Substitutions in a nanobody against bacterial dephospho-CoA kinase

Target, bacterial dephospho-CoA kinase: MITIGITGIIGSGKTTACAALKARGIPVIDLDALAKETLTLAEVHEEIQREFGSGLVADGMIVVEKLKDIVFTDREKLRRLESITHPRVRDELWRQVDEFARAGERAVIIDGPLLFETGLYAKLDRTVVVTADMDMVRERLKARGMDPDDIEKRISNQIPLKEKEEAADYVLFNNGTREDLDRNIEALLERINEWEVRTRCTSTT

Starting nanobody, numbered sequentially along the chain: QVQLQESGGGLVQPGGSLRLSCAASGTVDSKGIMGWYRQAPGKERELVASILGNKYTAYAESVEGRFTISRDNVKNTLYLQMNSLKPEDTAMYYCRDHKSRSWGQGTQVTVSS

All structures and effects described here were predicted computationally, and none has been confirmed by experiment.

Variant 1. T57->I replaced a CDR2 residue that had no steady contact with the target. Predicted binding stayed about level, and the starting sequence remained the working design. I57 made no steady contact either, while binder L52 lost its packing against target E163. The added hydrophobic bulk probably had nothing to rest against.

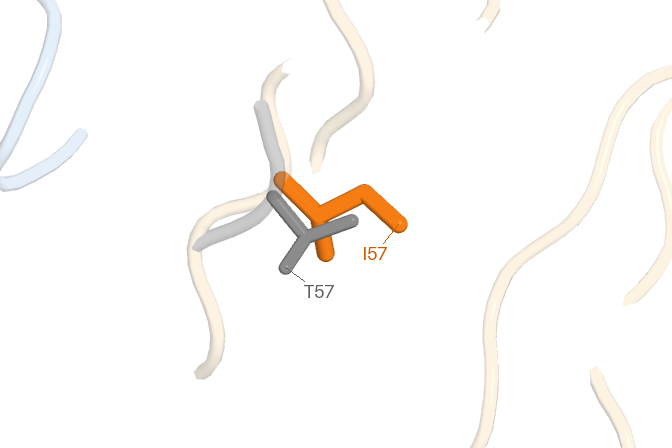
T57->I, with the old side chain gray and the new one orange; target residues, blue in the close-ups, are too distant to appear here. These views use one predicted model apiece and draw its polar contacts as dashes; the text follows the consensus of the predictions, so the two can differ.

Variant 2. S50->A/Y56->N/R101->L changed three contact residues. In CDR2, S50 had hydrogen-bonded to and packed against target Y121, and Y56 had lain against target I159, P160 and E163. In CDR3, R101 had formed a salt bridge with target D169 while resting against the like-charged target R126. This variant seemed, in the model, to bind far less strongly than the working design and was dropped. It could not be placed reliably on the target. Losing a hydroxyl, an aromatic ring and a charge together may have been too much, though their shares cannot be separated.

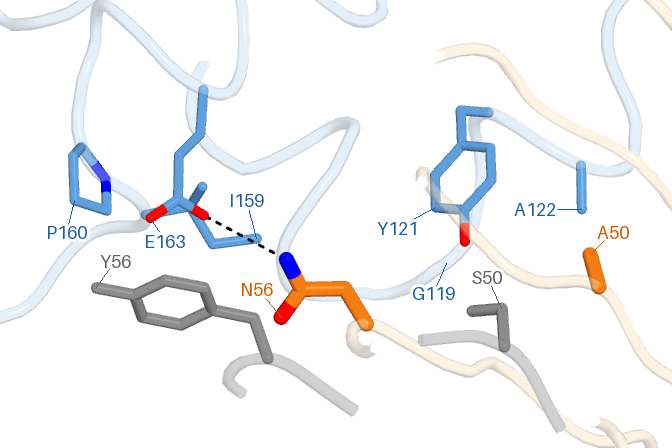
Y56->N and S50->A, with target G119, Y121, A122, I159, P160 and E163.

Variant 3. D29->Y altered a CDR1 residue that only grazed target E166. Against the working design, predicted binding came out about equivalent, and the substitution was not kept. Y29 packed against E166, but neither this contact nor the removal of a negative charge near the glutamate appeared to count for much.

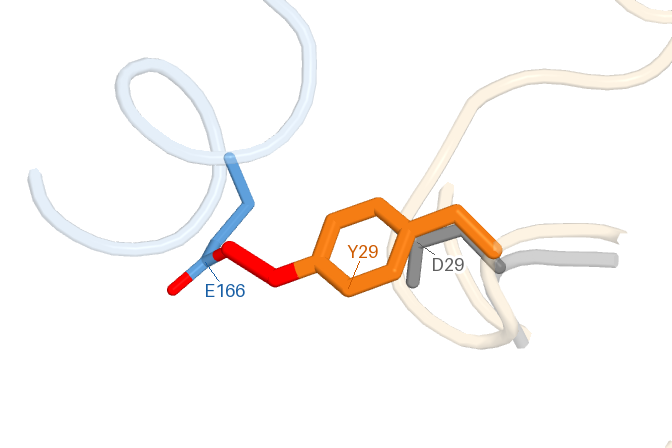
D29->Y beside target E166.

Variant 4. L52->R/A58->L/R101->K combined two CDR2 substitutions with one in CDR3. L52 had packed against target I159 and E163, A58 had brushed target F116 through G119, and R101 had paired with target D169. With these changes, the binder ranked far below the working design in predicted binding and was set aside. Its position on the target was uncertain. A long, charged arginine may suit the surface around I159 poorly, but that substitution was not tested alone.

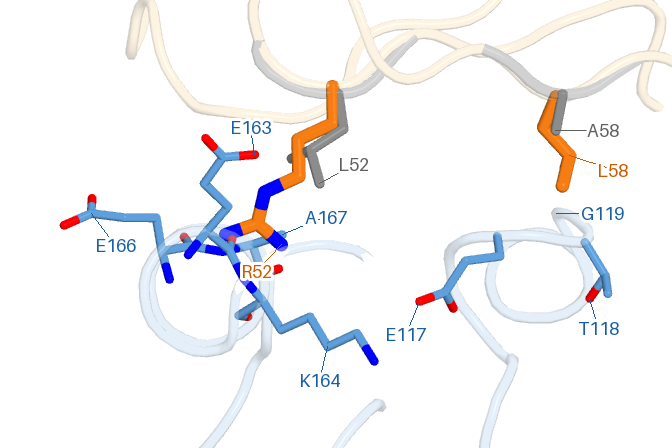
L52->R and A58->L, overlaid on the earlier design's pose, with target E117, T118, G119, E163, K164, E166 and A167.

Variant 5. Y56->R/H98->F/R101->S replaced the tyrosine lying on target I159, P160 and E163, the CDR3 histidine packed against target Y121, and the arginine paired with target D169. With these introduced, predicted affinity fell sharply, and the working design stood. No dependable binding geometry emerged. As in variant 2, both the ring at binder position 56 and the charge at 101 were gone, and either loss could have contributed.

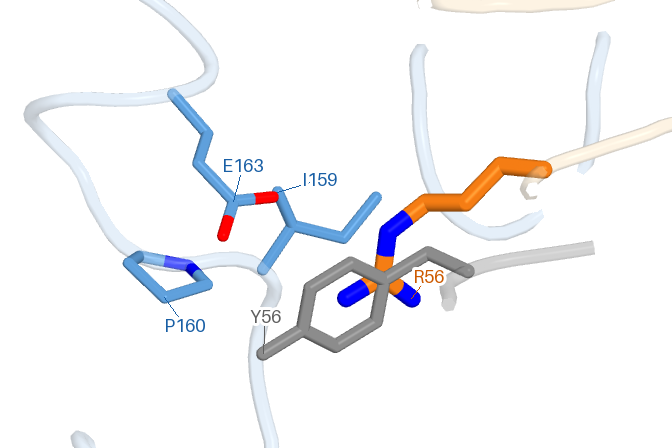
Y56->R, with target I159, P160 and E163.

Variant 6. H98->M alone exchanged the ring that packed against target Y121 for a flexible, nonpolar chain. The result was predicted to bind about as tightly as the working design and was not adopted. M98 only skimmed target Y121, A122 and L124. Binder L47 gained packing against target K123, while binder L52 and Y56 lost contact with target E163 and P160, respectively. The histidine ring therefore appeared dispensable.

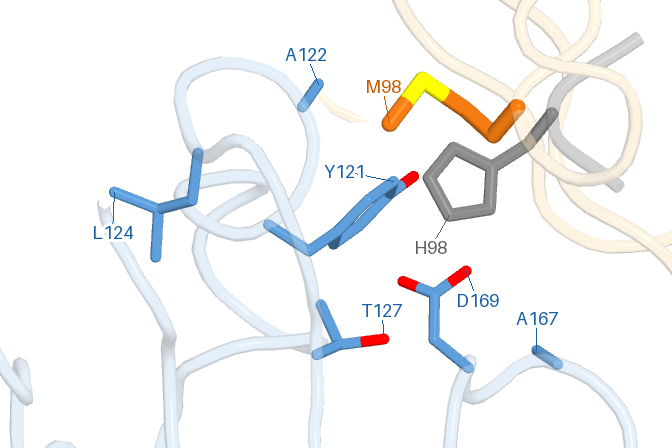
H98->M, with target Y121, A122, L124, T127, A167 and D169.

Variant 7. D29->R/S50->T/Y56->I changed the aspartate near target E166, the serine bonded to target Y121 and the tyrosine covering target I159, P160 and E163. Predicted binding dropped steeply, so the variant was discarded. The model found no convincing placement for it. Threonine keeps a hydroxyl but adds a methyl group that might crowd Y121, and isoleucine lacks tyrosine's reach and flat face. Neither explanation was isolated.

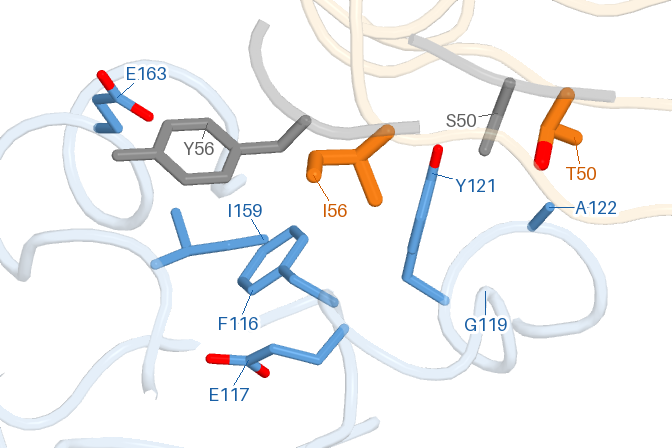
Y56->I and S50->T, with target F116, E117, G119, Y121, A122, I159 and E163.

Variant 8. I33->L/S50->I/L52->D reached into CDR1, where I33 had packed against target F116, Y121 and A167. S50 had also engaged Y121, and L52 had rested on target I159 and E163. This variant appeared to bind far more weakly in the prediction and was not pursued. It had no trustworthy pose. Isoleucine cannot make the serine's hydrogen bond, and aspartate would bring a negative charge near E163, so several causes were plausible.

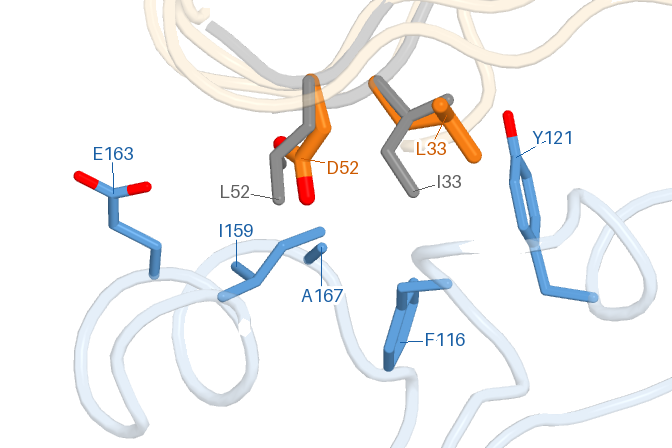
I33->L and L52->D, overlaid on the earlier design's pose, with target F116, Y121, I159, E163 and A167.

Variant 9. Y56->V changed only the tyrosine that spanned target loop residues I159 and P160 and helix residue E163. Predicted binding was far worse than for the working design, which was retained. This substitution alone left the model unable to settle on a pose. Valine is hydrophobic but short, so the site probably needs the tyrosine's broad ring, its hydroxyl or both. Loss of Y56 could also have accounted for variants 2, 5 and 7.

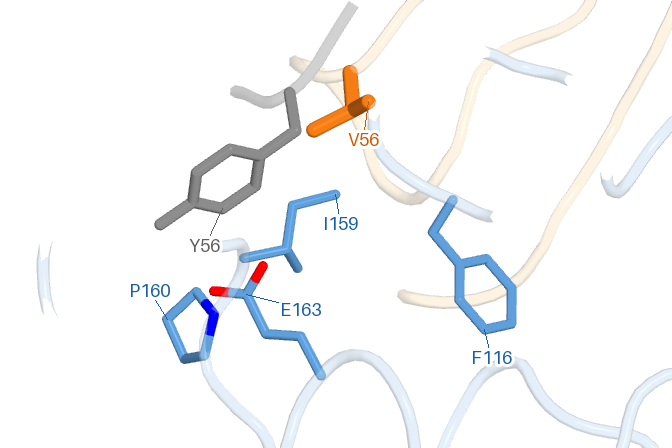
Y56->V, with target F116, I159, P160 and E163.

Variant 10. T57->P put proline next to binder Y56, at a CDR2 position without steady target contact. With it, the binder ranked above the working design in predicted binding and took its place. P57 made no steady contact itself, but binder Y56 gained a hydrogen bond to target E163, L52 packed against target F116, and L47 reached target K123. The binder's L52 lost packing against E163, and its Y56 against target P160. Proline restricts the backbone and may have repositioned its neighbors.

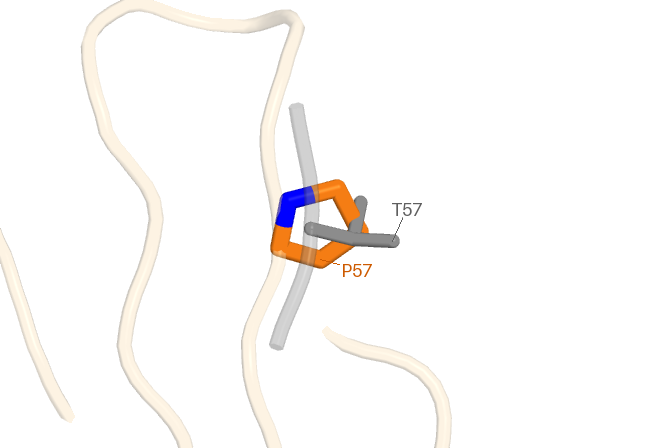
T57->P, with no target residue near enough to be drawn.

Variant 11. I33->L moved a branch point in the side chain that packed against target F116, Y121 and A167. With this introduced, predicted affinity fell, and the working design kept I33. L33 touched target Y121 and A122 but no longer F116 or A167, and binder S50 lost both its hydrogen bond and its packing with Y121. New contacts from binder L52 to target I159, and a salt bridge from binder E64 to target R79, did not compensate. This hydrophobic patch seemed sensitive to shape, since the two side chains are the same size.

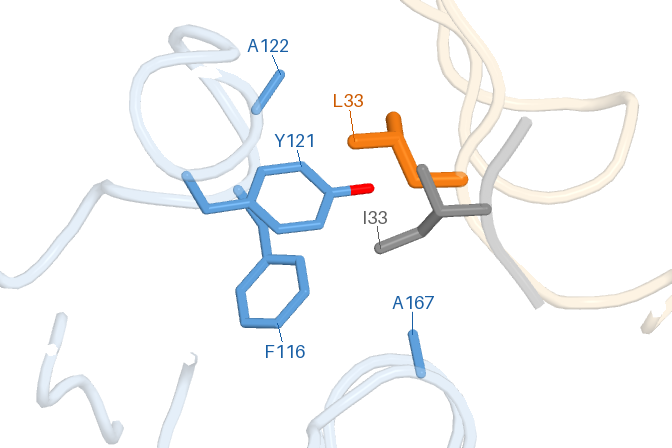
I33->L, with target F116, Y121, A122 and A167.

Variant 12. K31->R replaced a CDR1 lysine that formed a salt bridge with target E166 in the working design. The resulting binder was predicted to be about as tight, and lysine stayed. R31 preserved the salt bridge and packed against E166, while binder H98 lost its packing on target Y121. Either positive side chain apparently served here.

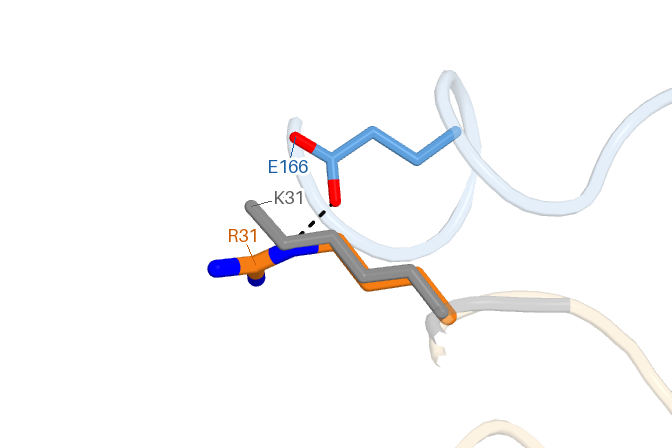
K31->R beside target E166.

Variant 13. D29->N/A58->L/H98->Q touched all three CDRs. D29 had lightly contacted target E166, A58 had brushed target T118 and G119, and H98 had packed against target Y121 and A122. Predicted binding went up, and this became the working design. N29 hydrogen-bonded to the backbone of E166, Q98 did the same with Y121, and L58 packed against T118, G119 and Y121. Binder L47 lost contact with target K123. Neutral amides suit exposed backbone groups, and leucine may have filled space left by alanine, but the gain belongs to the set. A58->L had also been in variant 4, so it did not preclude good predicted binding.

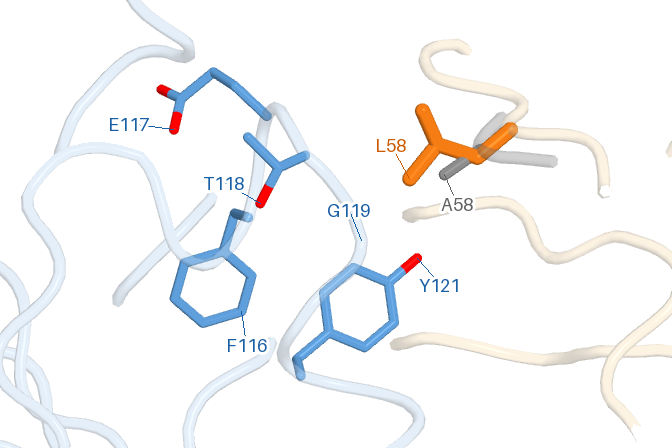
A58->L, with target F116, E117, T118, G119 and Y121.

Variant 14. N29->D/S50->T/Y56->V altered the asparagine bonded to the backbone of target E166, the serine bonded to target Y121 and the tyrosine packed against target I159 and E163. The variant seemed, by prediction, to bind much less strongly and was rejected. No reliable complex was obtained. Y56->V had done this alone in variant 9 and was the likeliest cause, so little could be learned about the other two substitutions.

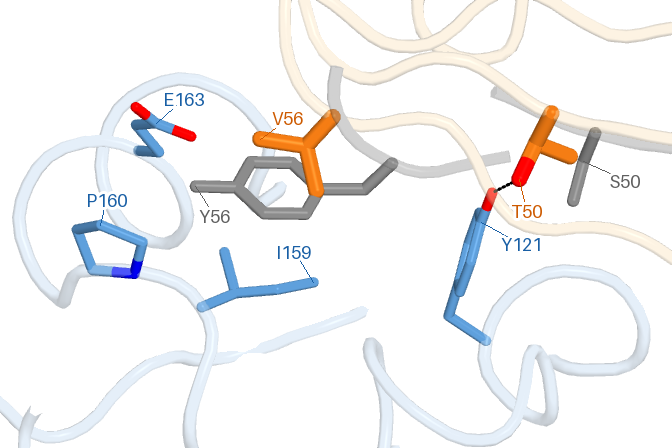
Y56->V and S50->T, with target Y121, I159, P160 and E163.

Variant 15. S30->P/P57->I/R101->K changed two residues without steady target contact, in CDR1 and CDR2, along with the CDR3 arginine. R101 had paired with target D169, packed against target R126 and hydrogen-bonded to the backbone of target D125. Compared with the working design, predicted binding was better, and all three substitutions were carried forward. K101 kept the D169 salt bridge and the R126 contact but not the D125 bond, and neither P30 nor I57 made steady contact. Binder N29 shifted its hydrogen bond from the backbone of target E166 to the side chain, while binder Y37 and Q98 gained packing on target A122 and Y121, respectively. Binder S50 lost packing on Y121, and L52 on target F116. These contacts do not clearly explain the gain. Proline may have stiffened CDR1, but no substitution can be credited alone.

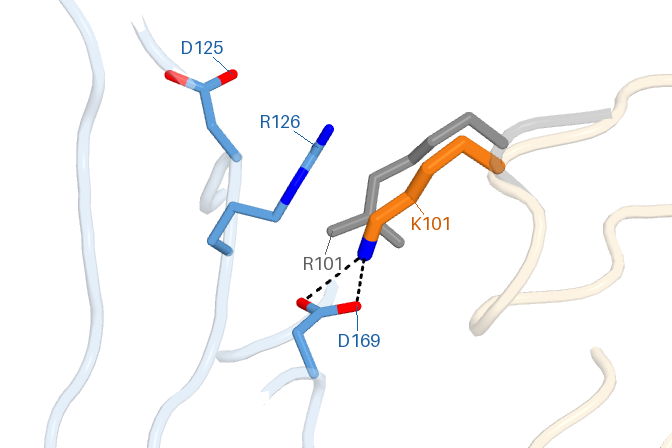
R101->K, with target D125, R126 and D169.

Variant 15 was the best design overall, with a confidently modelled interface and far better predicted binding than the start. It carried D29->N/S30->P/T57->I/A58->L/H98->Q/R101->K.

Final sequence: QVQLQESGGGLVQPGGSLRLSCAASGTVNPKGIMGWYRQAPGKERELVASILGNKYILYAESVEGRFTISRDNVKNTLYLQMNSLKPEDTAMYYCRDQKSKSWGQGTQVTVSS

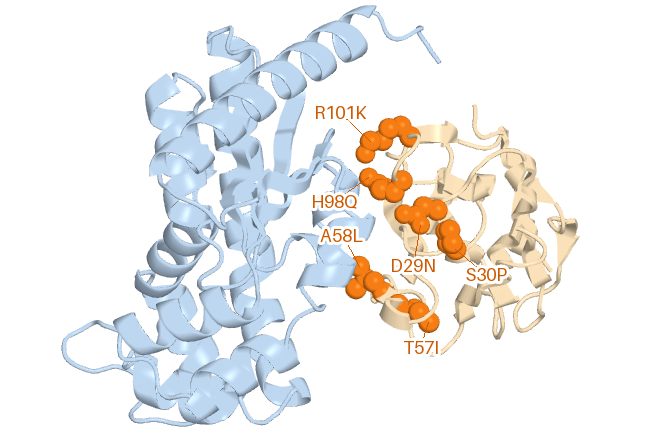
The final complex, with the target pale blue, the binder pale orange and the side chains that differ from the start as orange spheres.

The predictions favor a binder that covers two neighboring patches on this target. At target F116, Y121 and A167, they favor the shape of I33, with S50 supplying a hydrogen bond to Y121. At target I159, P160 and E163, they favor the large aromatic Y56 beside the hydrophobic L52. Framework residues Y37 and L47 add packing against target A122.

Around these patches, the favored design placed neutral amides at binder positions 29 and 98, against target E166 and Y121. It kept positive side chains at 31, near E166, and at 101, paired with target D169, while binder K99 hydrogen-bonded to the backbone of target A168. Leucine at 58 arrived with an improvement, although its packing was not evident in the final model. Positions 30 and 57 may act through loop shape, and proline at 57 was not required in the final combination.

The predictions argue most directly against shrinking Y56 or exchanging I33 for leucine. Replacing S50, putting a charge at 52 and removing the charge at 101 also warrant caution, though each was seen only alongside other substitutions.